Designing an antibody Fv against a Microvirga DUF6894 protein

The surface our antibody covers is a stretch of β-strands and their flanking loops, where nonpolar side chains lie among charged ones. It belongs to a DUF6894 domain-containing protein from Microvirga. Every structure and binding effect here is inferred by computation, not measured.

The target: MPRFFFDTYDGDSLVTDDEGLELGDLEAAKIEAQTTLPHMARDKLPDADQRVFMVSVRDEAGQVVMRLALTMVVEYPSQTPK

The starting antibody: VH: DVQLQESGPSLVKPSQTLSLTCSVTGDPRGADPWSWIRKFPGNRLEYMGYVSSKGIAYYNPSLKSRISITRDTSKNQYYLDLNSVTTEDTATYYCANRLMDYWGQGTLVTVSA VL: DIVLTQSPATLSVTPGNSVSLSCRASQSVFNLLHWYQQKSHESPRLLIKAASILESGIPSRFSGSGSGTDFTLSINSVETEDFGMYFCQQENMGDFTFGGGTKLEIK

HC and LC mark the antibody's heavy and light chains, and residues without a prefix are the target's. Numbering runs sequentially along each chain. The working design is our best so far, initially the starting antibody.

Variant 1. We begin with HC R98→D in CDR-H3, near like-charged R51, and LC F30→R in CDR-L1, whose ring rests on M54, R67, L68 and A69. When you put these in, predicted affinity falls sharply. No reliable binding mode emerges, perhaps because a positive charge replaces the ring beside R67.

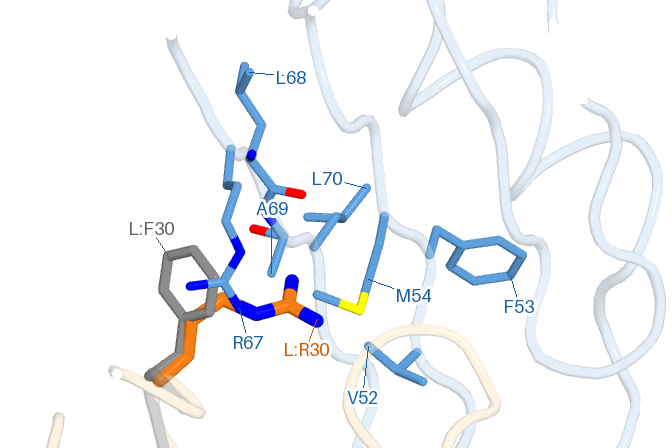
LC F30→R overlaid on the earlier pose near M54 and R67, with the old side chain gray, the new orange and target residues blue. Dashes in these pictures mark polar contacts in a single prediction; only those that persist from model to model count as bonds in the text.

Variant 2. Next come HC M100→R, at a position without a lasting contact, and LC S56→R in CDR-L2, where serine grazes Q79. In their presence, modelled binding appears enhanced, and both enter the working design. LC R56 lies along Y76, T80, P81 and K82 and hydrogen-bonds to the P81 backbone. That grip on the target's tail probably explains the gain, though neither substitution is tested alone.

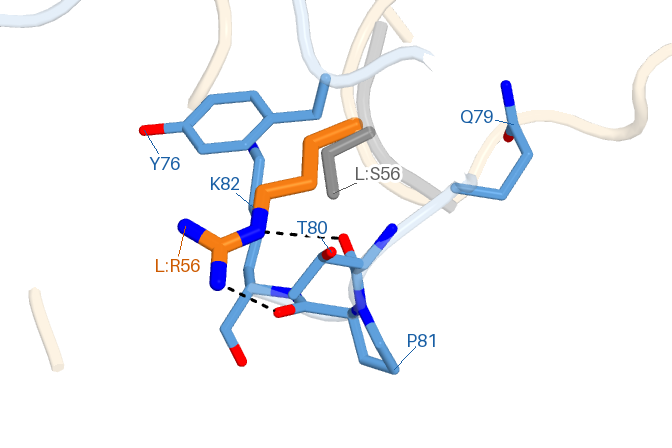
LC S56→R with Y76, T80, P81 and K82.

Variant 3. HC S52→K changes a CDR-H2 serine lying against D12, and LC L54→V changes a leucine with no regular partner. After these, the model shows a large loss in affinity. The lysine still meets D12, but HC S53 and HC Y58 lose their hydrogen bonds, suggesting that its bulk unsettles the loop.

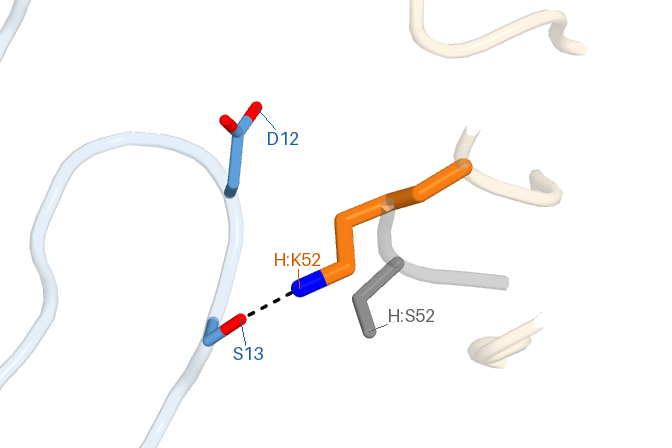
HC S52→K with D12 and S13.

Variant 4. HC L99→M alters a CDR-H3 contact with Q50, while LC E91→I replaces a CDR-L3 glutamate hydrogen-bonded to Y9. This pair is predicted to underperform the working design by far. The antibody finds no convincing placement, possibly because isoleucine cannot keep that bond.

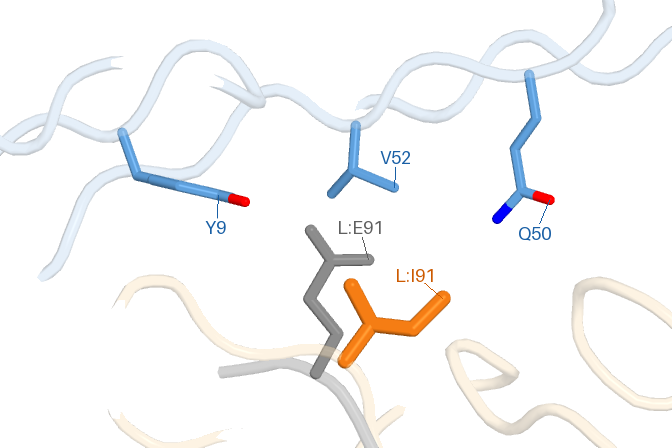
LC E91→I overlaid on the earlier pose near Y9, Q50 and V52.

Variant 5. HC R98→F replaces an arginine that sits near R51 and pairs with D47, and LC F96→I replaces a ring brushing Y9. Placed in the working design, they shift computed binding very unfavorably. Neither newcomer holds a contact, so the lost salt bridge may outweigh any relief from repulsion.

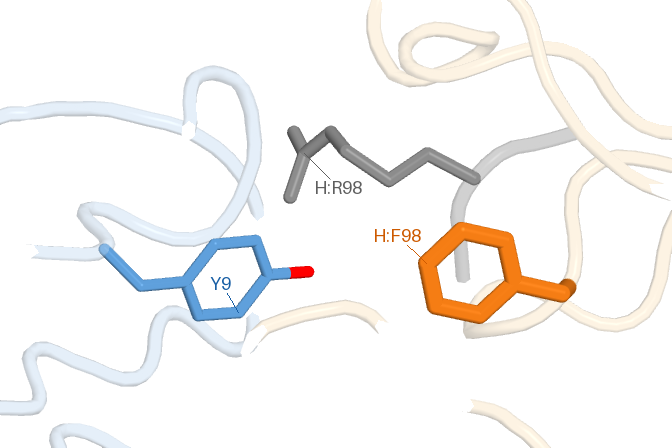
HC R98→F near Y9, with the old binder overlaid on the new pose.

Variant 6. Now take HC K54→H, near like-charged K44, and LC N92→Y, where asparagine hydrogen-bonds to R67. When you introduce both, expected affinity drops steeply. The complex is too uncertain to read, though tyrosine may be too large beside R67.

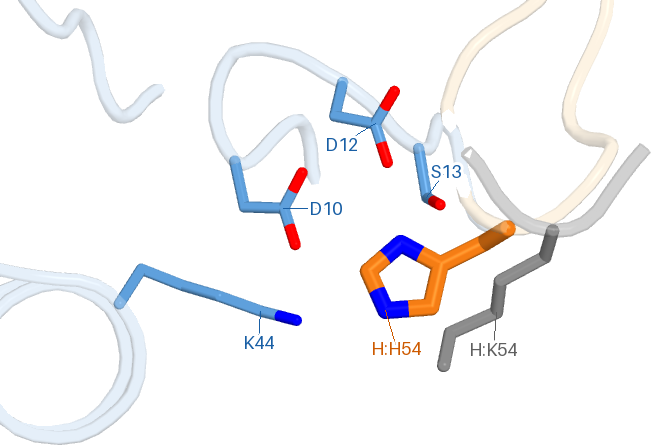
HC K54→H overlaid on the earlier pose near D12 and K44.

Variant 7. HC S53→K replaces a serine hydrogen-bonded to D12 through backbone and side chain, and HC D101→G replaces a salt-bridge partner of K82. With these present, predicted binding appears greatly diminished. The lysine merely rests on D12 and approaches positive K44, while glycine holds nothing. Either change could be responsible.

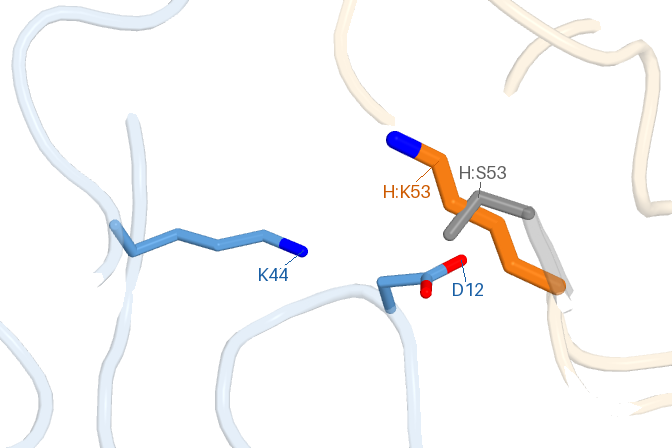
HC S53→K with D12 and K44.

Variant 8. HC L99→Y changes the leucine against Q50, and LC L32→N changes the one against V52, M54 and T71. Afterward, the model shows a gain in affinity, and we carry both forward. The tyrosine lies against G11, Q50 and R51 and hydrogen-bonds to the G11 backbone. LC N32 keeps V52 and, along with LC N31, hydrogen-bonds to T71, while LC A50 settles onto V73. Both substitutions plausibly help by combining close fit with polar bonds.

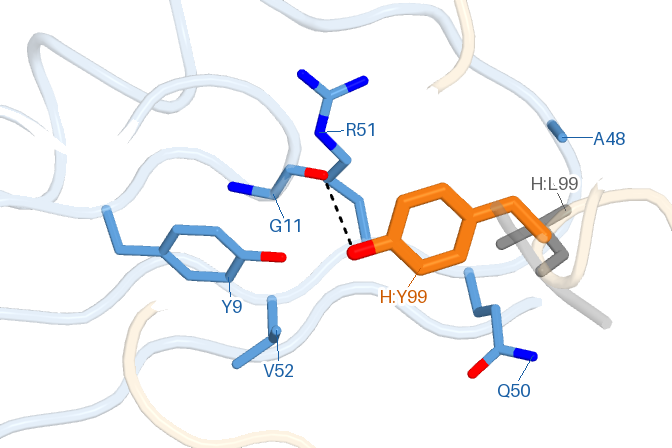
HC L99→Y with G11, Q50 and R51.

Variant 9. LC F30→D replaces the ring over M54 and R67 through A69, and LC H34→Q replaces a histidine skimming Q50. In prediction, this variant trails far behind the working design. No dependable complex results; aspartate might complement R67, but probably cannot cover the nonpolar surface around it.

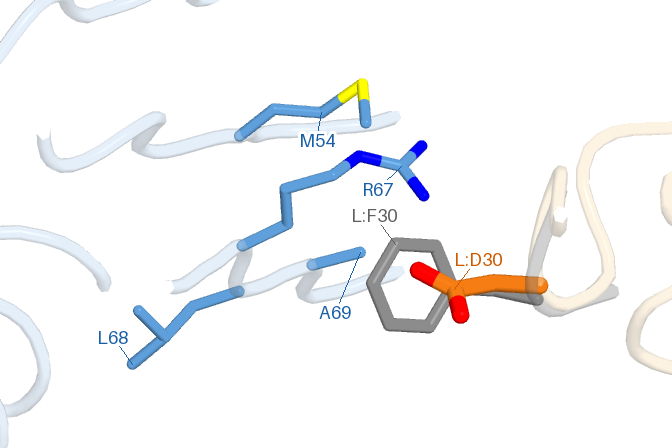
LC F30→D overlaid on the earlier pose near M54 and R67.

Variant 10. LC E91→R and LC N92→D change neighbors, the first bonded to Y9 and touching V52, the second bonded to R67. Together they shift modelled binding unfavorably. LC R91 hydrogen-bonds to Q50 instead, and LC D92 meets M54 and forms a salt bridge with R67. However, LC M93 leaves T8 and L14, so the new bonds apparently fail to repay the disruption around Y9.

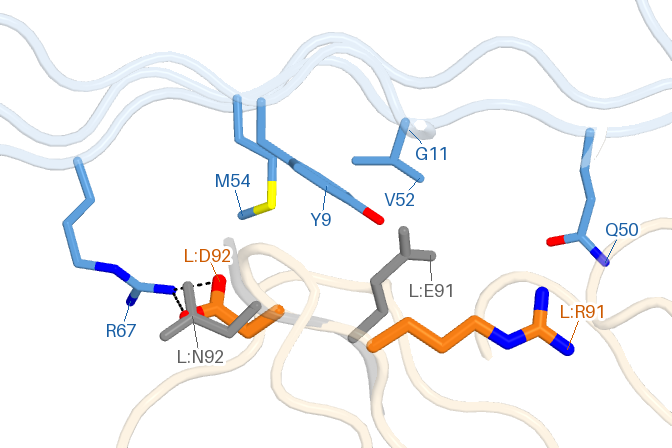
LC E91→R and LC N92→D with Y9, Q50, M54 and R67.

Variant 11. HC Y99→E replaces the tyrosine bonded to G11, and LC F30→L replaces the ring on M54 and R67 through A69. When you make both, predicted affinity falls. The glutamate touches A48 and Q50 but sits near negative D47, and leucine only grazes R67 through A69. Repulsion and thinner coverage may both contribute.

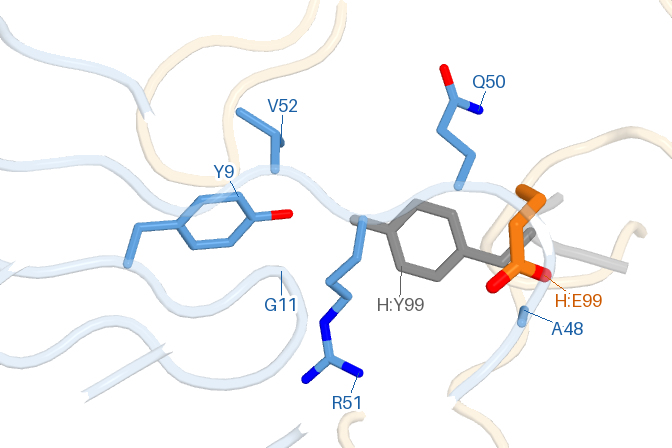
HC Y99→E with G11, A48, Q50 and R51.

Variant 12. HC P33→D changes a CDR-H1 proline brushing G11 and D12, while HC Y58→S changes a tyrosine that leans on L14 and bonds to its backbone. In their presence, computed binding appears much weaker. Aspartate pairs with R51 but lies near like-charged D12, which loses its bonds to HC S53, and the new serine lets go of L14. Loosening this target loop probably costs more than the salt bridge returns.

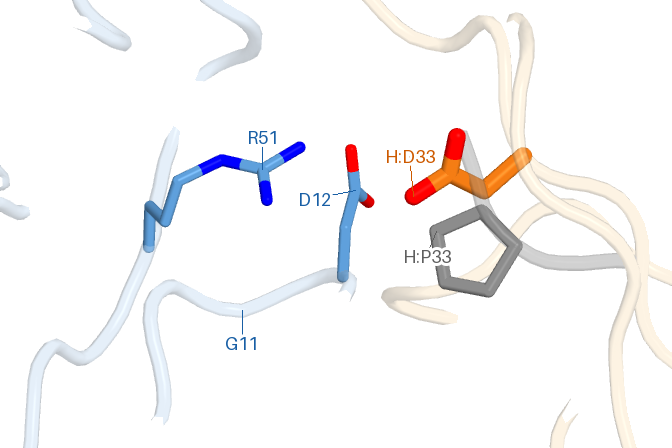
HC P33→D with G11, D12 and R51.

Variant 13. LC F30→E revisits the ring beside M54 and R67, and LC L54→T alters a glancing contact with Q79. After these, we see a large predicted loss in affinity. The binding geometry is unresolved, but losing the ring's nonpolar cover seems the likelier cause.

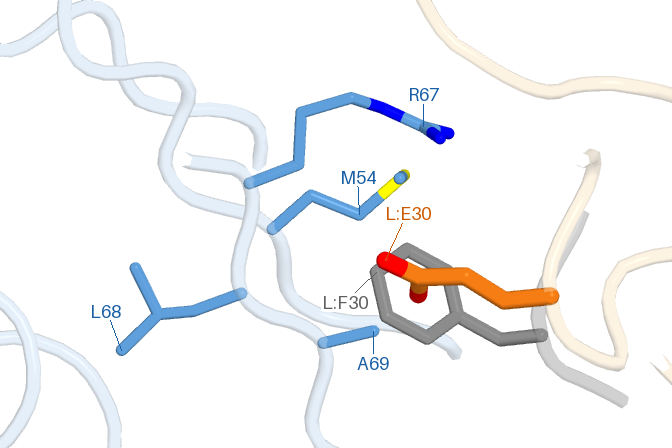
LC F30→E overlaid on the earlier pose near M54 and R67.

Variant 14. HC Y99→R changes the partner of G11, Q50 and R51, and LC M93→L changes a methionine nestled among D7, T8, Y9, L14, M54 and S56. The pair is predicted to underperform the working design. Arginine keeps the G11 bond and pairs with D47, but may be repelled by R51. Leucine misses D7 and T8, presumably for lack of reach.

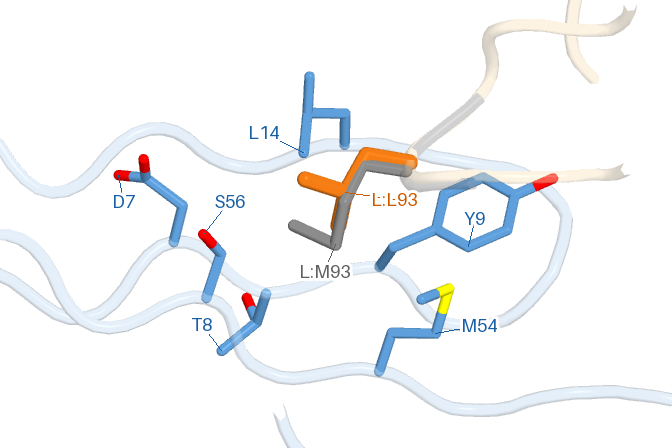
LC M93→L with D7, T8, Y9, L14, M54 and S56.

Variant 15. HC Y99→D replaces the ring at G11, while LC F30→Y adds a hydroxyl to the ring on M54 and R67. Placed in the working design, they shift expected binding strongly for the worse. With no trustworthy structure, we cannot tell whether the hydroxyl or the short, acidic aspartate is at fault.

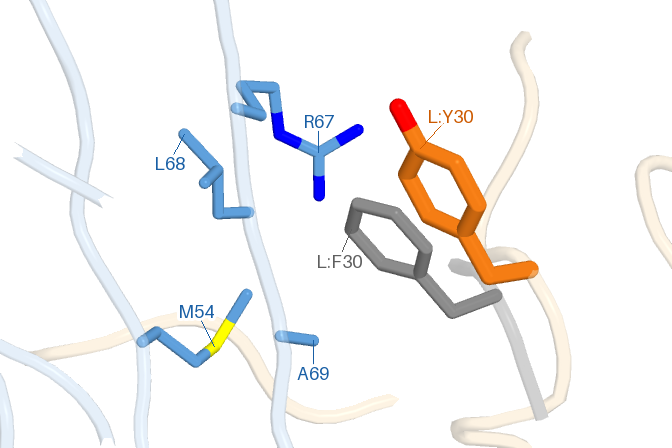
LC F30→Y overlaid on the earlier pose near M54 and R67.

Variant 16. HC Y99→F takes the hydroxyl off the tyrosine bonded to G11, and LC M93→I changes the methionine beside Y9 and M54. When you put these in, predicted affinity falls a long way. Phenylalanine touches G11, A48 and R51 without the hydrogen bond, and isoleucine misses M54. Both may matter, though such modest changes do not fully explain the drop.

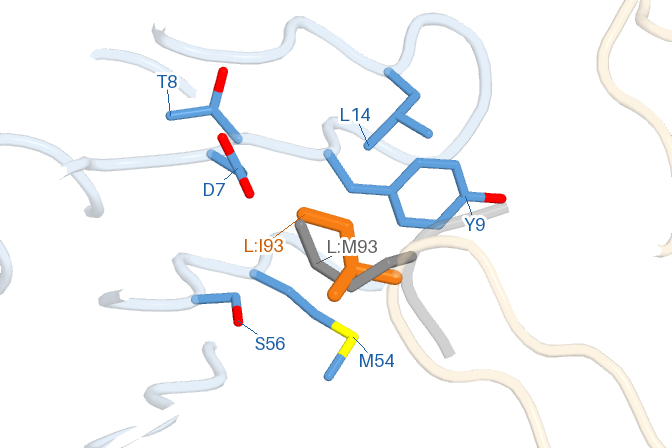
LC M93→I with Y9, L14 and M54.

Our best design is therefore variant 8, carrying HC L99→Y, HC M100→R, LC L32→N and LC S56→R. It is predicted to bind far better than the start, with moderate confidence in the modelled interface.

Its sequence: VH: DVQLQESGPSLVKPSQTLSLTCSVTGDPRGADPWSWIRKFPGNRLEYMGYVSSKGIAYYNPSLKSRISITRDTSKNQYYLDLNSVTTEDTATYYCANRYRDYWGQGTLVTVSA VL: DIVLTQSPATLSVTPGNSVSLSCRASQSVFNNLHWYQQKSHESPRLLIKAASILERGIPSRFSGSGSGTDFTLSINSVETEDFGMYFCQQENMGDFTFGGGTKLEIK

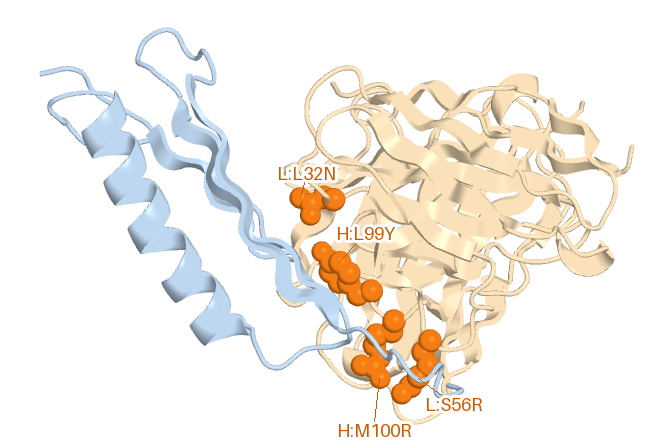
The final complex, with the target pale blue, the binder pale orange and side chains that differ from the start as orange spheres.

So what does this target want? Since substitutions come in pairs, each position's role is an inference. Over the strands, the predictions favor phenylalanine at LC 30 and a long, flexible methionine at LC 93, bordered by hydrogen-bonding partners: LC E91 for Y9, LC N92 for R67 and LC N32 for T71. Along the loop from G11 to L14, they favor small serines at HC 52 and HC 53, plus tyrosines at HC 58 and HC 99 that both cover surface and bond to backbone. At the tail, they favor the reach of arginine at LC 56.

They disfavor charge in place of the rings at LC 30 and HC 99, lysines crowded against D12, and acids beside D12 or D47. They also suggest that a new salt bridge is a poor trade here when it costs established packing and hydrogen bonds.